# Fitting a helical minibinder to a CheW-like domain

A binder at this site has to sit against greasy side chains while also accommodating a glutamate, hydroxyl groups and exposed backbone, all of which give up water when covered. The target is a CheW-like domain-containing protein from Gammaproteobacteria, and the binder is a 91-residue minibinder. Every structure here is predicted, and every verdict on binding is computed from those structures rather than measured.

Target sequence: MNTQWVNFEIAGEDYCLTVDDIQEILNYETPTPVPGSSPEVTGILNVRGEVVTVLSGRRLLDLKEKEPETAWRIITMQSHGVYYGLIVDGVNEMIEINLDKLETAPSTGAVSTSELILGTYHHKDRLIIALDLSRYVEFA

Starting binder: GEVRRVLANSPFLRRYLEQFDRFMDKMRKSGGQASSFVLQLIQFLQRLITELKRKGDPELAEYFRKLQDRAIEAAAEGEEAFEEFIRRYFQ

Structure prediction before any mutation:
Amino acid sequence: MNTQWVNFEIAGEDYCLTVDDIQEILNYETPTPVPGSSPEVTGILNVRGEVVTVLSGRRLLDLKEKEPETAWRIITMQSHGVYYGLIVDGVNEMIEINLDKLETAPSTGAVSTSELILGTYHHKDRLIIALDLSRYVEFA
Amino acid sequence: GEVRRVLANSPFLRRYLEQFDRFMDKMRKSGGQASSFVLQLIQFLQRLITELKRKGDPELAEYFRKLQDRAIEAAAEGEEAFEEFIRRYFQ
């Protein structure tokens, strides 16, 4: 089965999210910090009257921090009645992925990160890591 | 508190009452460190707002949206302001 995905970069690595999960892609703006938040949460933004919880892609994936750059984007999505934004270094292209060719990623000791990875996909000369952020749980 | 009464009296929000009580209990047990729960509160209110918009109660959704704004403002002012906000609306 072929589906549409958005390819983006974080720390020089390629990732993708299904178009079905994405509401929009925004230019980066600095989120408002929220005290006591989890390390991956950069803060919140107001997007057309809706509060969006913004996650750092670098922190979420345990990658090296960097200062914001012009190419940075925020990919927004909704999960369980809450709006999330994912900070990425840049958005590349939409790609069609054949789900039958999605390879299962090896399980690691980092349970939270491994639970967000659906698998890997070879696209031309690049390895792309497919993510599912709907597995991200904030309120218990 | 005001918020609990609103939840209990809304046919669309009654199912969130147990979640609300559990959340308030966690915050109370934190020993006055309510600021560590700011994001969780903002997200809980967002769930209520989303549910109310979906069920067609925009007036109650706006009540919670304004409350969410107040929570964000209080948190930005500091821990004491956020604790006062909690006492006013949630206790």
């Amino acid at each position: 089965m072929n589906t549409q995905w958005v390819n983006f970069e974080i720390a020089g690595e390629d990732y993708c999210l299904t178009v079905d999960d994405i509401q929009e892609i925004l230019n980066y703006e600095t989120p408002t910090p929220v005290p006591g938040s989890s390390p991956e949460v950069t803060g919140i933004l107001n997007v057309r009257g809706e509060v969006v919880t913004v996650l750092s892609g670098r922190r979420l994936l345990d990658l090296k921090e960097k200062e914001p750059e012009t190419a940075w984007r925020i990919i927004t999505m909704q999960s369980h009645g809450v709006y999330y934004g994912l900070i990425v270094d840049g958005v590349n292209e939409m790609i069609e992925i054949n789900l039958d060719k999605l390879e299962t990623a090896p399980s690691t000791g980092a349970v939270s990160t491994s639970e967000l990875i659906l698998g890997t996909y070879h696209h031309k000369d690049r390895l792309i890591i497919a993510l599912d952020l709907s597995r991200y749980v904030e309120f218990a | 508190g005001e918020v609990r009464r609103v939840l209990a009296n809304s046919p669309f929000l009654r199912r969130y009452l147990e979640q609300f009580d559990r959340f308030m209990d966690k915050m109370r047990k934190s020993g006055g460190q309510a600021s560590s729960f700011v994001l969780q509160l903002i997200q809980f209110l967002q769930r209520l707002i989303t549910e109310l918009k979906r069920k067609g109660d925009p007036e109650l959704a706006e009540y919670f949206r304004k409350l969410q704004d107040r929570a964000i403002e209080a948190a930005a002012e500091g821990e004491e302001a956020f604790e006062e906000f909690i006492r006013r609306y949630f206790q």

The binder's third helix makes most of the initial contacts. Its V38 meets target V34, L39 meets target V41 and T53, and Q40, F44 and R47 gather around target F139. Binder Q43 and Q46 hydrogen-bond to target T53 and E50 respectively, and binder K53 forms a salt bridge with that same glutamate. The second and fourth helices add contacts on either side.

Each variant is built from the working design, the best so far, and compared with it. Substitutions are always in the binder.

## Q40N and F44T

Q: Would Q40N with F44T tighten or loosen the predicted grip on the target?

A: Loosen it. Both original side chains rest against target F139, and neither shorter replacement keeps a steady contact. New hydrogen bonds appear from binder Q43 and Q46, while R47 loses one. Uncovering the target's aromatic ring may be the cost, though the two substitutions cannot be judged separately.

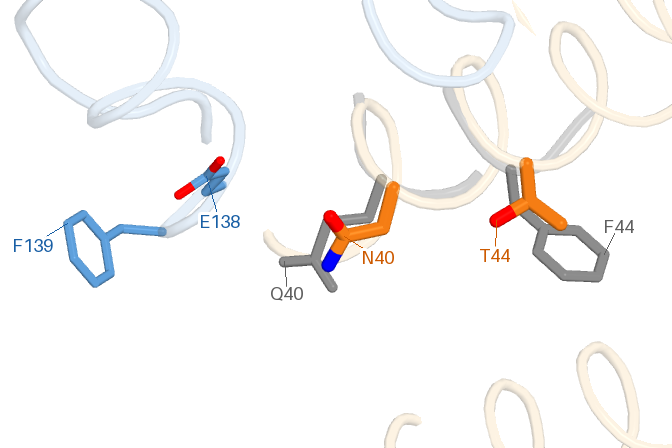
Q40N and F44T near target E138 and F139, with old side chains in gray, new ones in orange and target residues in blue. Only one of the repeated predictions is pictured each time, with dashes for its possible hydrogen bonds; the description keeps to bonds found in a majority of the models.

## Q46K and R47P

Q: What is the predicted effect of Q46K with R47P on binding?

A: Negative, and strongly so. The variant has no reliable placement on the target. Before, binder Q46 bonds to target E50 and leans on Y83, while binder R47 bonds to the backbone of target H80. Proline lacks the backbone NH that a helix needs, so it may distort the main binding helix, but the lysine could also be responsible.

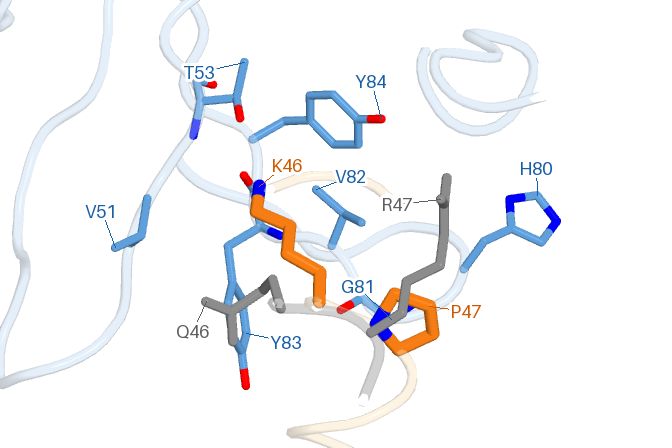
Q46K and R47P overlaid on the working design's pose, near target V51, H80, G81, V82 and Y83.

## I72V

Q: Is the I72V variant predicted to bind better than the working design, worse, or the same?

A: Worse. This fourth-helix position touches target I44 with either side chain, so no partner is lost. Valine is one carbon smaller, and it probably fills the hydrophobic contact less snugly.

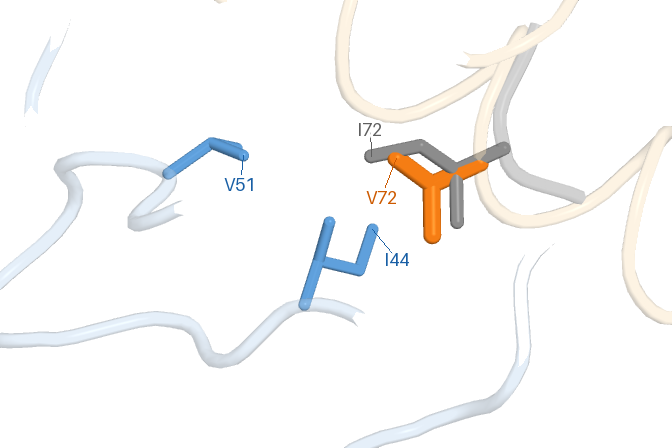
I72V beside target I44 and V51.

## Q19A and V38W

Q: With Q19A and V38W, would the modelled binder hold the target more firmly?

A: No, far less firmly, and no dependable bound arrangement emerges. Binder Q19, on the second helix, only grazes target F139, whereas V38 lies directly against target V34. Crowding by the bulky tryptophan is a plausible cause, although it is not tested alone.

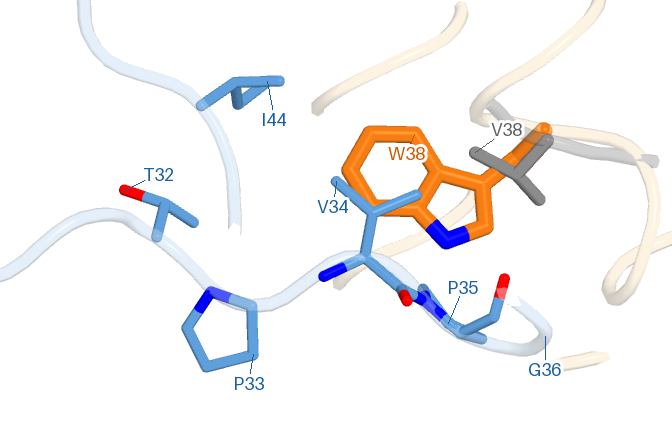
V38W overlaid on the working design's pose, beside target residues T32 to G36 and I44.

## L39F and F44L

Q: Does the variant with L39F and F44L lose predicted affinity?

A: No, it is about preserved. Binder F39 keeps leucine's partners, target V41 and T53, adds V34, G36, S37 and E138, and makes a backbone hydrogen bond with target P35. Meanwhile, binder positions 40 and 44 lose touch with target F139, and Q46 and R47 each drop a hydrogen bond. The gains and losses may cancel.

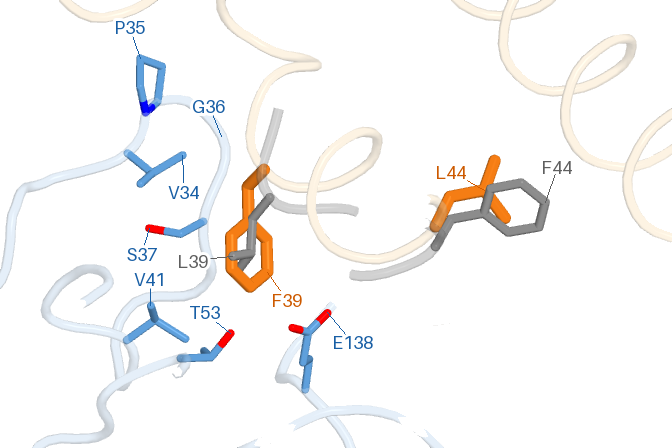
L39F and F44L with target V34, P35, V41, T53 and E138.

## S36K and A75V

Q: Is predicted binding preserved with S36K and A75V?

A: Yes, essentially preserved. Binder position 36 only brushes target G36 as either serine or lysine. On the fourth helix, valine at 75 turns a glancing contact with target P35 into real packing, yet the pair brings no clear benefit. The starting binder remains the working design.

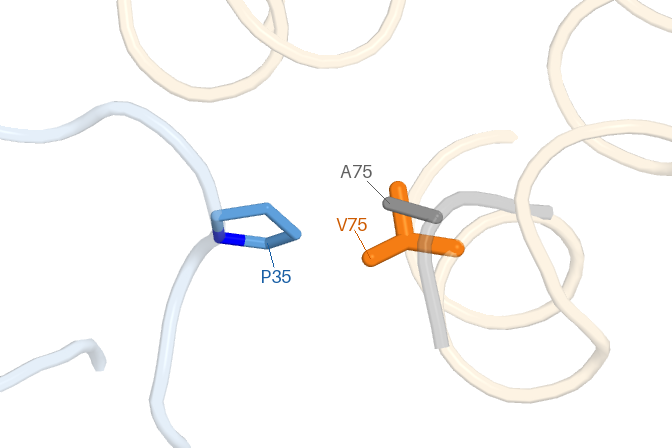
A75V next to target P35.

## S36K and V38A

Q: Would S36K with V38A tighten or loosen the modelled grip?

A: Tighten it. Binder K36 merely skims target P35 and G36, and A38 has only a light touch on target V34, where valine sat firmly. Elsewhere, binder Q46 gains a hydrogen bond to the backbone of target V51 and A75 settles against target P35. Binder Q40 loses target F139, and R47 loses its bond to target H80.

Since S36K brings no gain alongside A75V, the smaller alanine may be what lets the helices seat differently, but it is not isolated here. Both substitutions enter the working design.

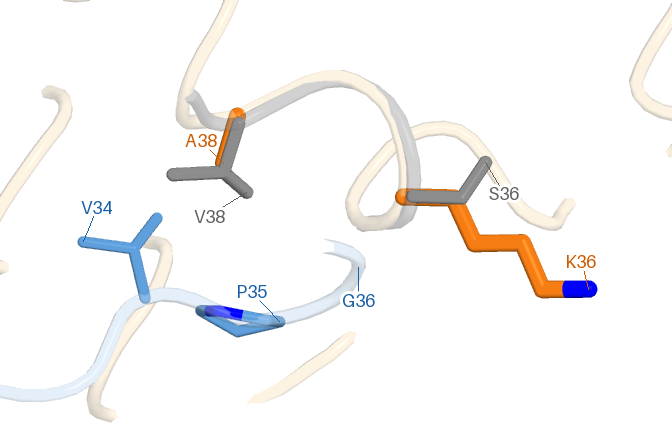
V38A and S36K beside target V34, P35 and G36.

## R47M and A76Q

Q: What do R47M and A76Q do to predicted binding?

A: Improve it. Binder R47 lies along target H80, G81 and V82, while methionine rests against target F139, a natural partner for a flexible, nonpolar side chain. At binder position 76, alanine has no steady contact, and glutamine reaches the backbone of target P33 with a hydrogen bond. Either change could account for the gain, and both are carried forward.

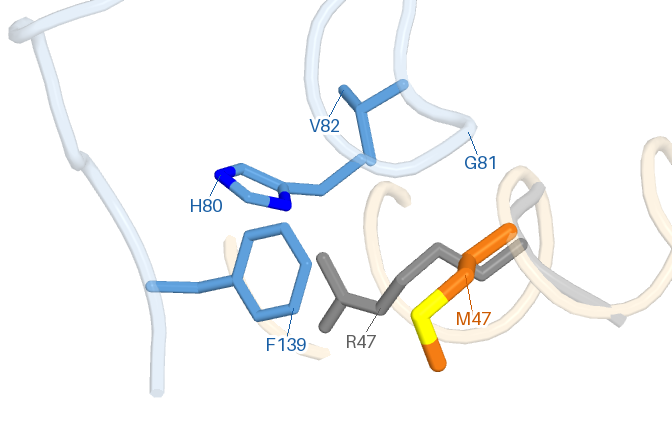
R47M with target H80, G81, V82 and F139.

## Q19D and K26L

Q: Against the working design, is the variant with Q19D and K26L expected to bind better, worse, or the same?

A: About the same. These second-helix residues only graze target F139 and A140 respectively, and their replacements make no steady contact. This edge of the interface seems to contribute little, and neither substitution is kept.

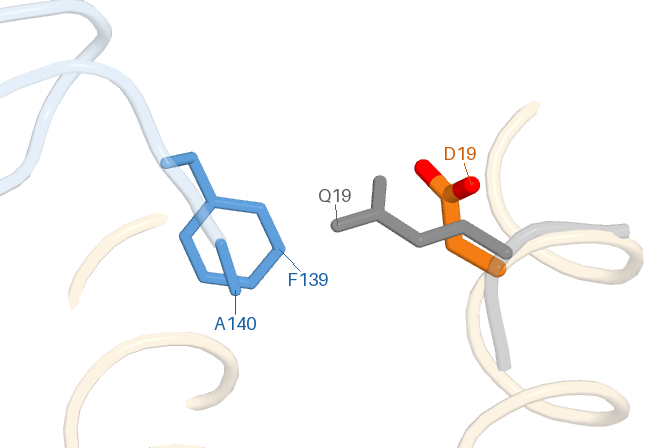
Q19D near target F139 and A140.

## Q46R

Q: Would the binder be expected to hold on more firmly with Q46R?

A: No, much less firmly. The variant cannot be placed on the target with confidence. Binder Q46 hydrogen-bonds to both target E50 and the backbone of V51 while lying against Y83. Arginine might seem a good match for the glutamate, but it is longer and cannot accept hydrogen bonds as an amide does. The position probably demands a precise fit that a positive charge cannot replace.

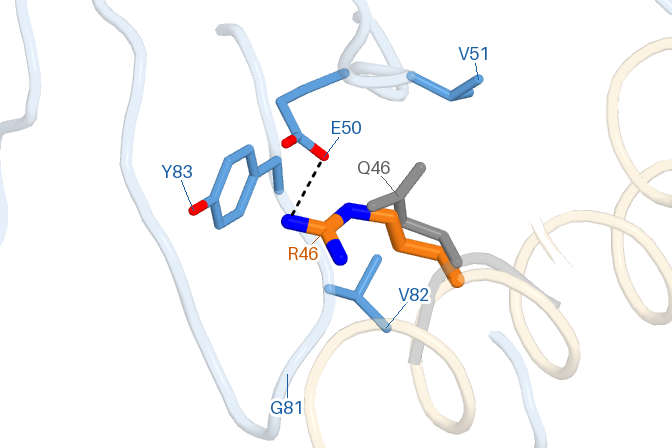
Q46R among target E50, V51, G81, V82 and Y83.

## Q19I and S35V

Q: Do Q19I and S35V cost the binder any predicted affinity?

A: No, it holds roughly steady. Binder I19 sits against target F139 and V35 against target P35, where the polar originals made only slight contact. Binder F44 also regains target F139. Extra hydrophobic contact at these margins appears to add little, so the working design stands.

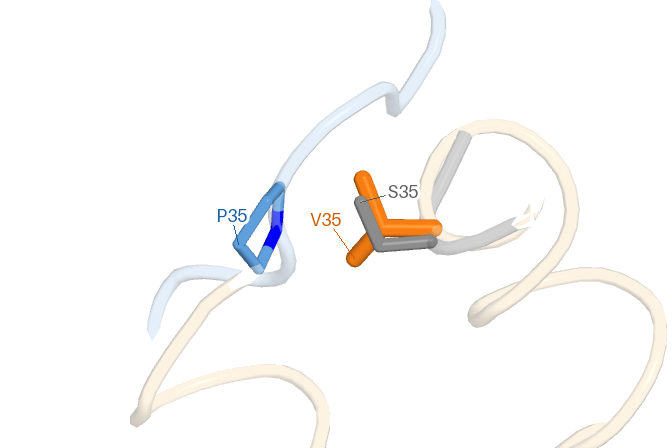
S35V beside target P35.

## S35H and Q43M

Q: Is modelled binding preserved with S35H and Q43M?

A: No, it is reduced. Binder H35 rests on target P35, much as valine does in the previous variant, and binder L39 gains a backbone hydrogen bond to that proline. Binder M43 keeps target E138 and F139 and trades V82 for Y84, but loses glutamine's hydrogen bond to target T53. Depriving that hydroxyl of its partner is a likely cost, though the histidine may contribute.

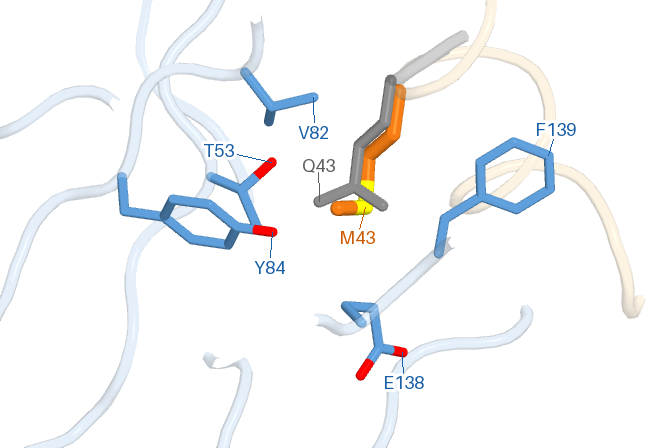
Q43M among target T53, V82, Y84, E138 and F139.

## L39H

Q: Would L39H tighten or loosen the computed grip?

A: Neither, most likely. Histidine keeps leucine's packing with target S37, V41 and T53. It adds hydrogen bonds to target T53 and E138 and a backbone bond with P35, while binder Q76 loses its bond to target P33. The new bonds may only repay the cost of removing water from a polar ring. Leucine stays.

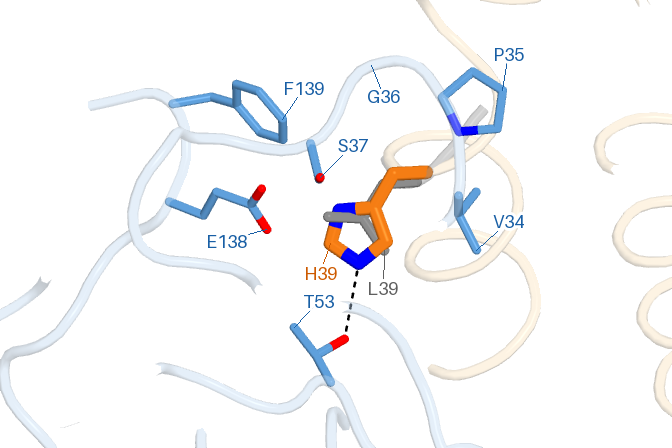
L39H with target P35, S37, T53 and E138.

## T50N and K53N

Q: How do T50N and K53N affect predicted binding?

A: Negatively. Binder N50 retains threonine's hydrogen bond to the backbone of target G81, although its packing shifts from that glycine to target Y83. Binder N53, short and uncharged, loses the salt bridge with target E50 and makes no steady contact. The missing charge pair is the more obvious explanation, but the two changes are not separated.

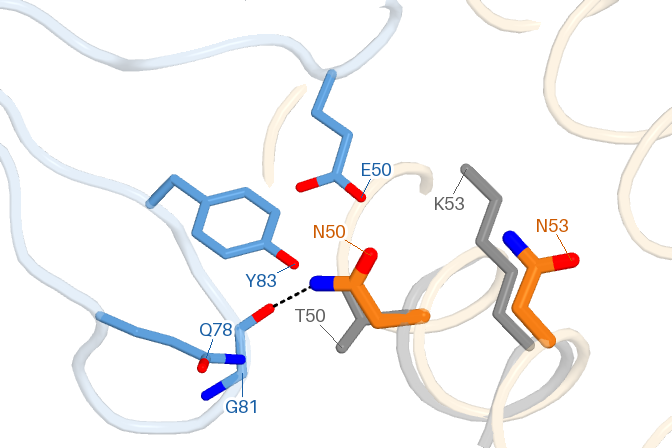
T50N and K53N near target E50, Q78, G81 and Y83.

## Q40H

Q: Is the Q40H variant predicted to be a better binder, a worse one, or the same?

A: Much the same. In the current working design, binder Q40 again touches target F139, and histidine meets neighboring A140 instead. One peripheral contact seems to serve as well as the other, and glutamine is retained.

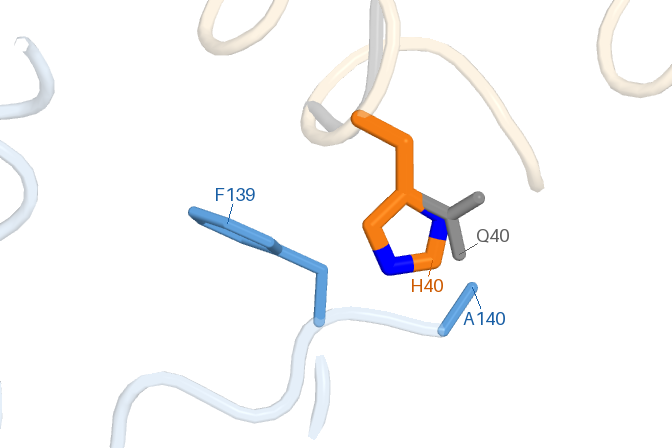
Q40H beside target F139 and A140.

## A38D and Q46N

Q: Given A38D and Q46N, would the predicted hold on the target be firmer?

A: No, far weaker. Binder D38 presses against target V34 and G36 and bonds to the G36 backbone, placing a charge beside a nonpolar side chain. Binder N46 keeps the bond to the backbone of target V51 but no longer reaches E50 or Y83. Binder T50 also loses its hold on target G81. Both the awkwardly placed charge and the shortened amide could be costly.

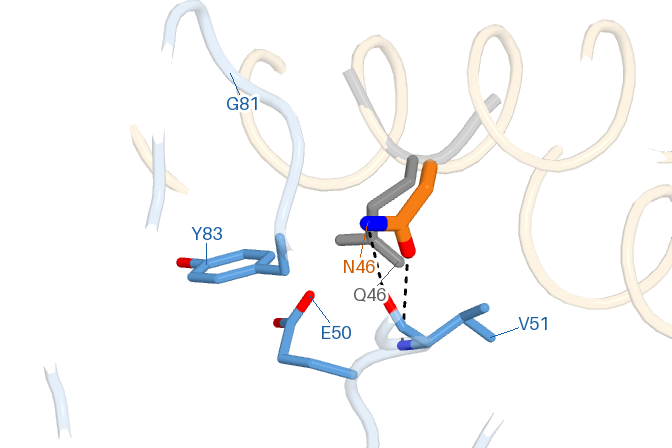
Q46N with target E50, V51, G81 and Y83.

## I49R

Q: Does the I49R variant lose predicted affinity?

A: No, it gains affinity in the model. Binder I49, on the third helix, has no steady target contact. Arginine reaches across to form a salt bridge with target E50 and a hydrogen bond to the backbone of target G49. Unlike arginine at binder position 46, it approaches the glutamate without sacrificing an existing contact, which probably explains the difference. The substitution is kept.

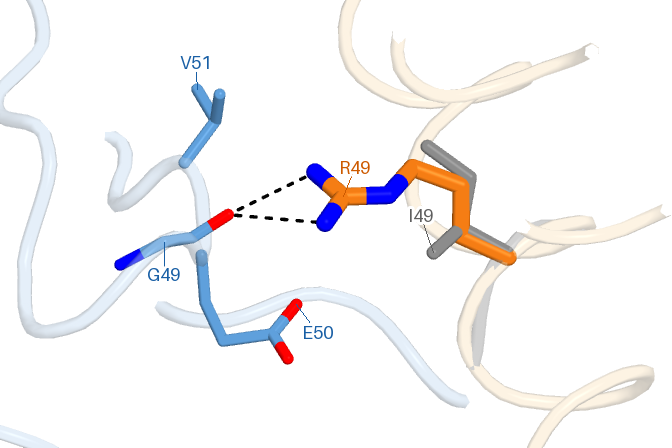
I49R beside target G49, E50 and V51.

## What this target wants from a binder

The best design carries S36K, V38A, R47M, I49R and A76Q. Its modelled interface is confident, and its predicted binding is far better than that of the starting binder.

Final binder: GEVRRVLANSPFLRRYLEQFDRFMDKMRKSGGQASKFALQLIQFLQMLRTELKRKGDPELAEYFRKLQDRAIEAAQEGEEAFEEFIRRYFQ

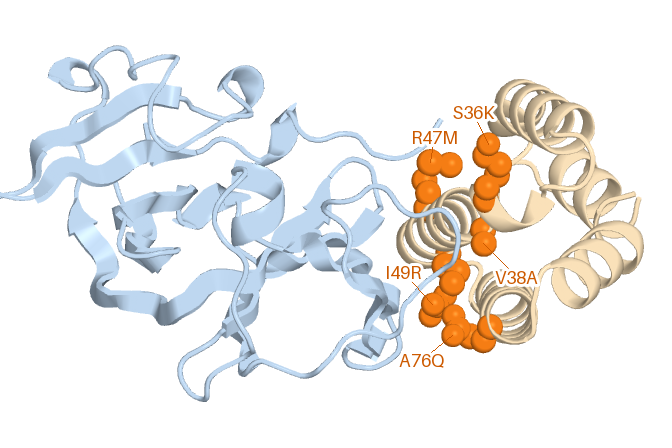
The whole final complex, with the target in pale blue, the binder in pale orange and side chains that differ from the start as orange spheres.

The predictions favor a third helix with a carefully matched polar face. Binder position 46 prefers glutamine, which spans target E50, V51 and Y83, and every variant that replaces it fares far worse. Long, positive side chains at binder positions 49 and 53 pair with target E50. Binder Q43 and T50 supply hydrogen bonds to target T53 and the backbone of G81.

Around these, the models favor well-sized nonpolar contacts: binder I72 against target I44, M47 against target F139, and L39 against target V41 and T53, although histidine also serves at 39. A small residue appears to suit binder position 38, facing the loop around target V34.

The predictions argue against lengthening or shortening binder Q46 and against trimming I72. On the evidence of paired substitutions, they also discourage bulk or negative charge at binder position 38, proline within the binding helix, shrinking Q40 and F44 together, and removing the polar groups of Q43 or K53. Added packing at the margins brings little predicted benefit.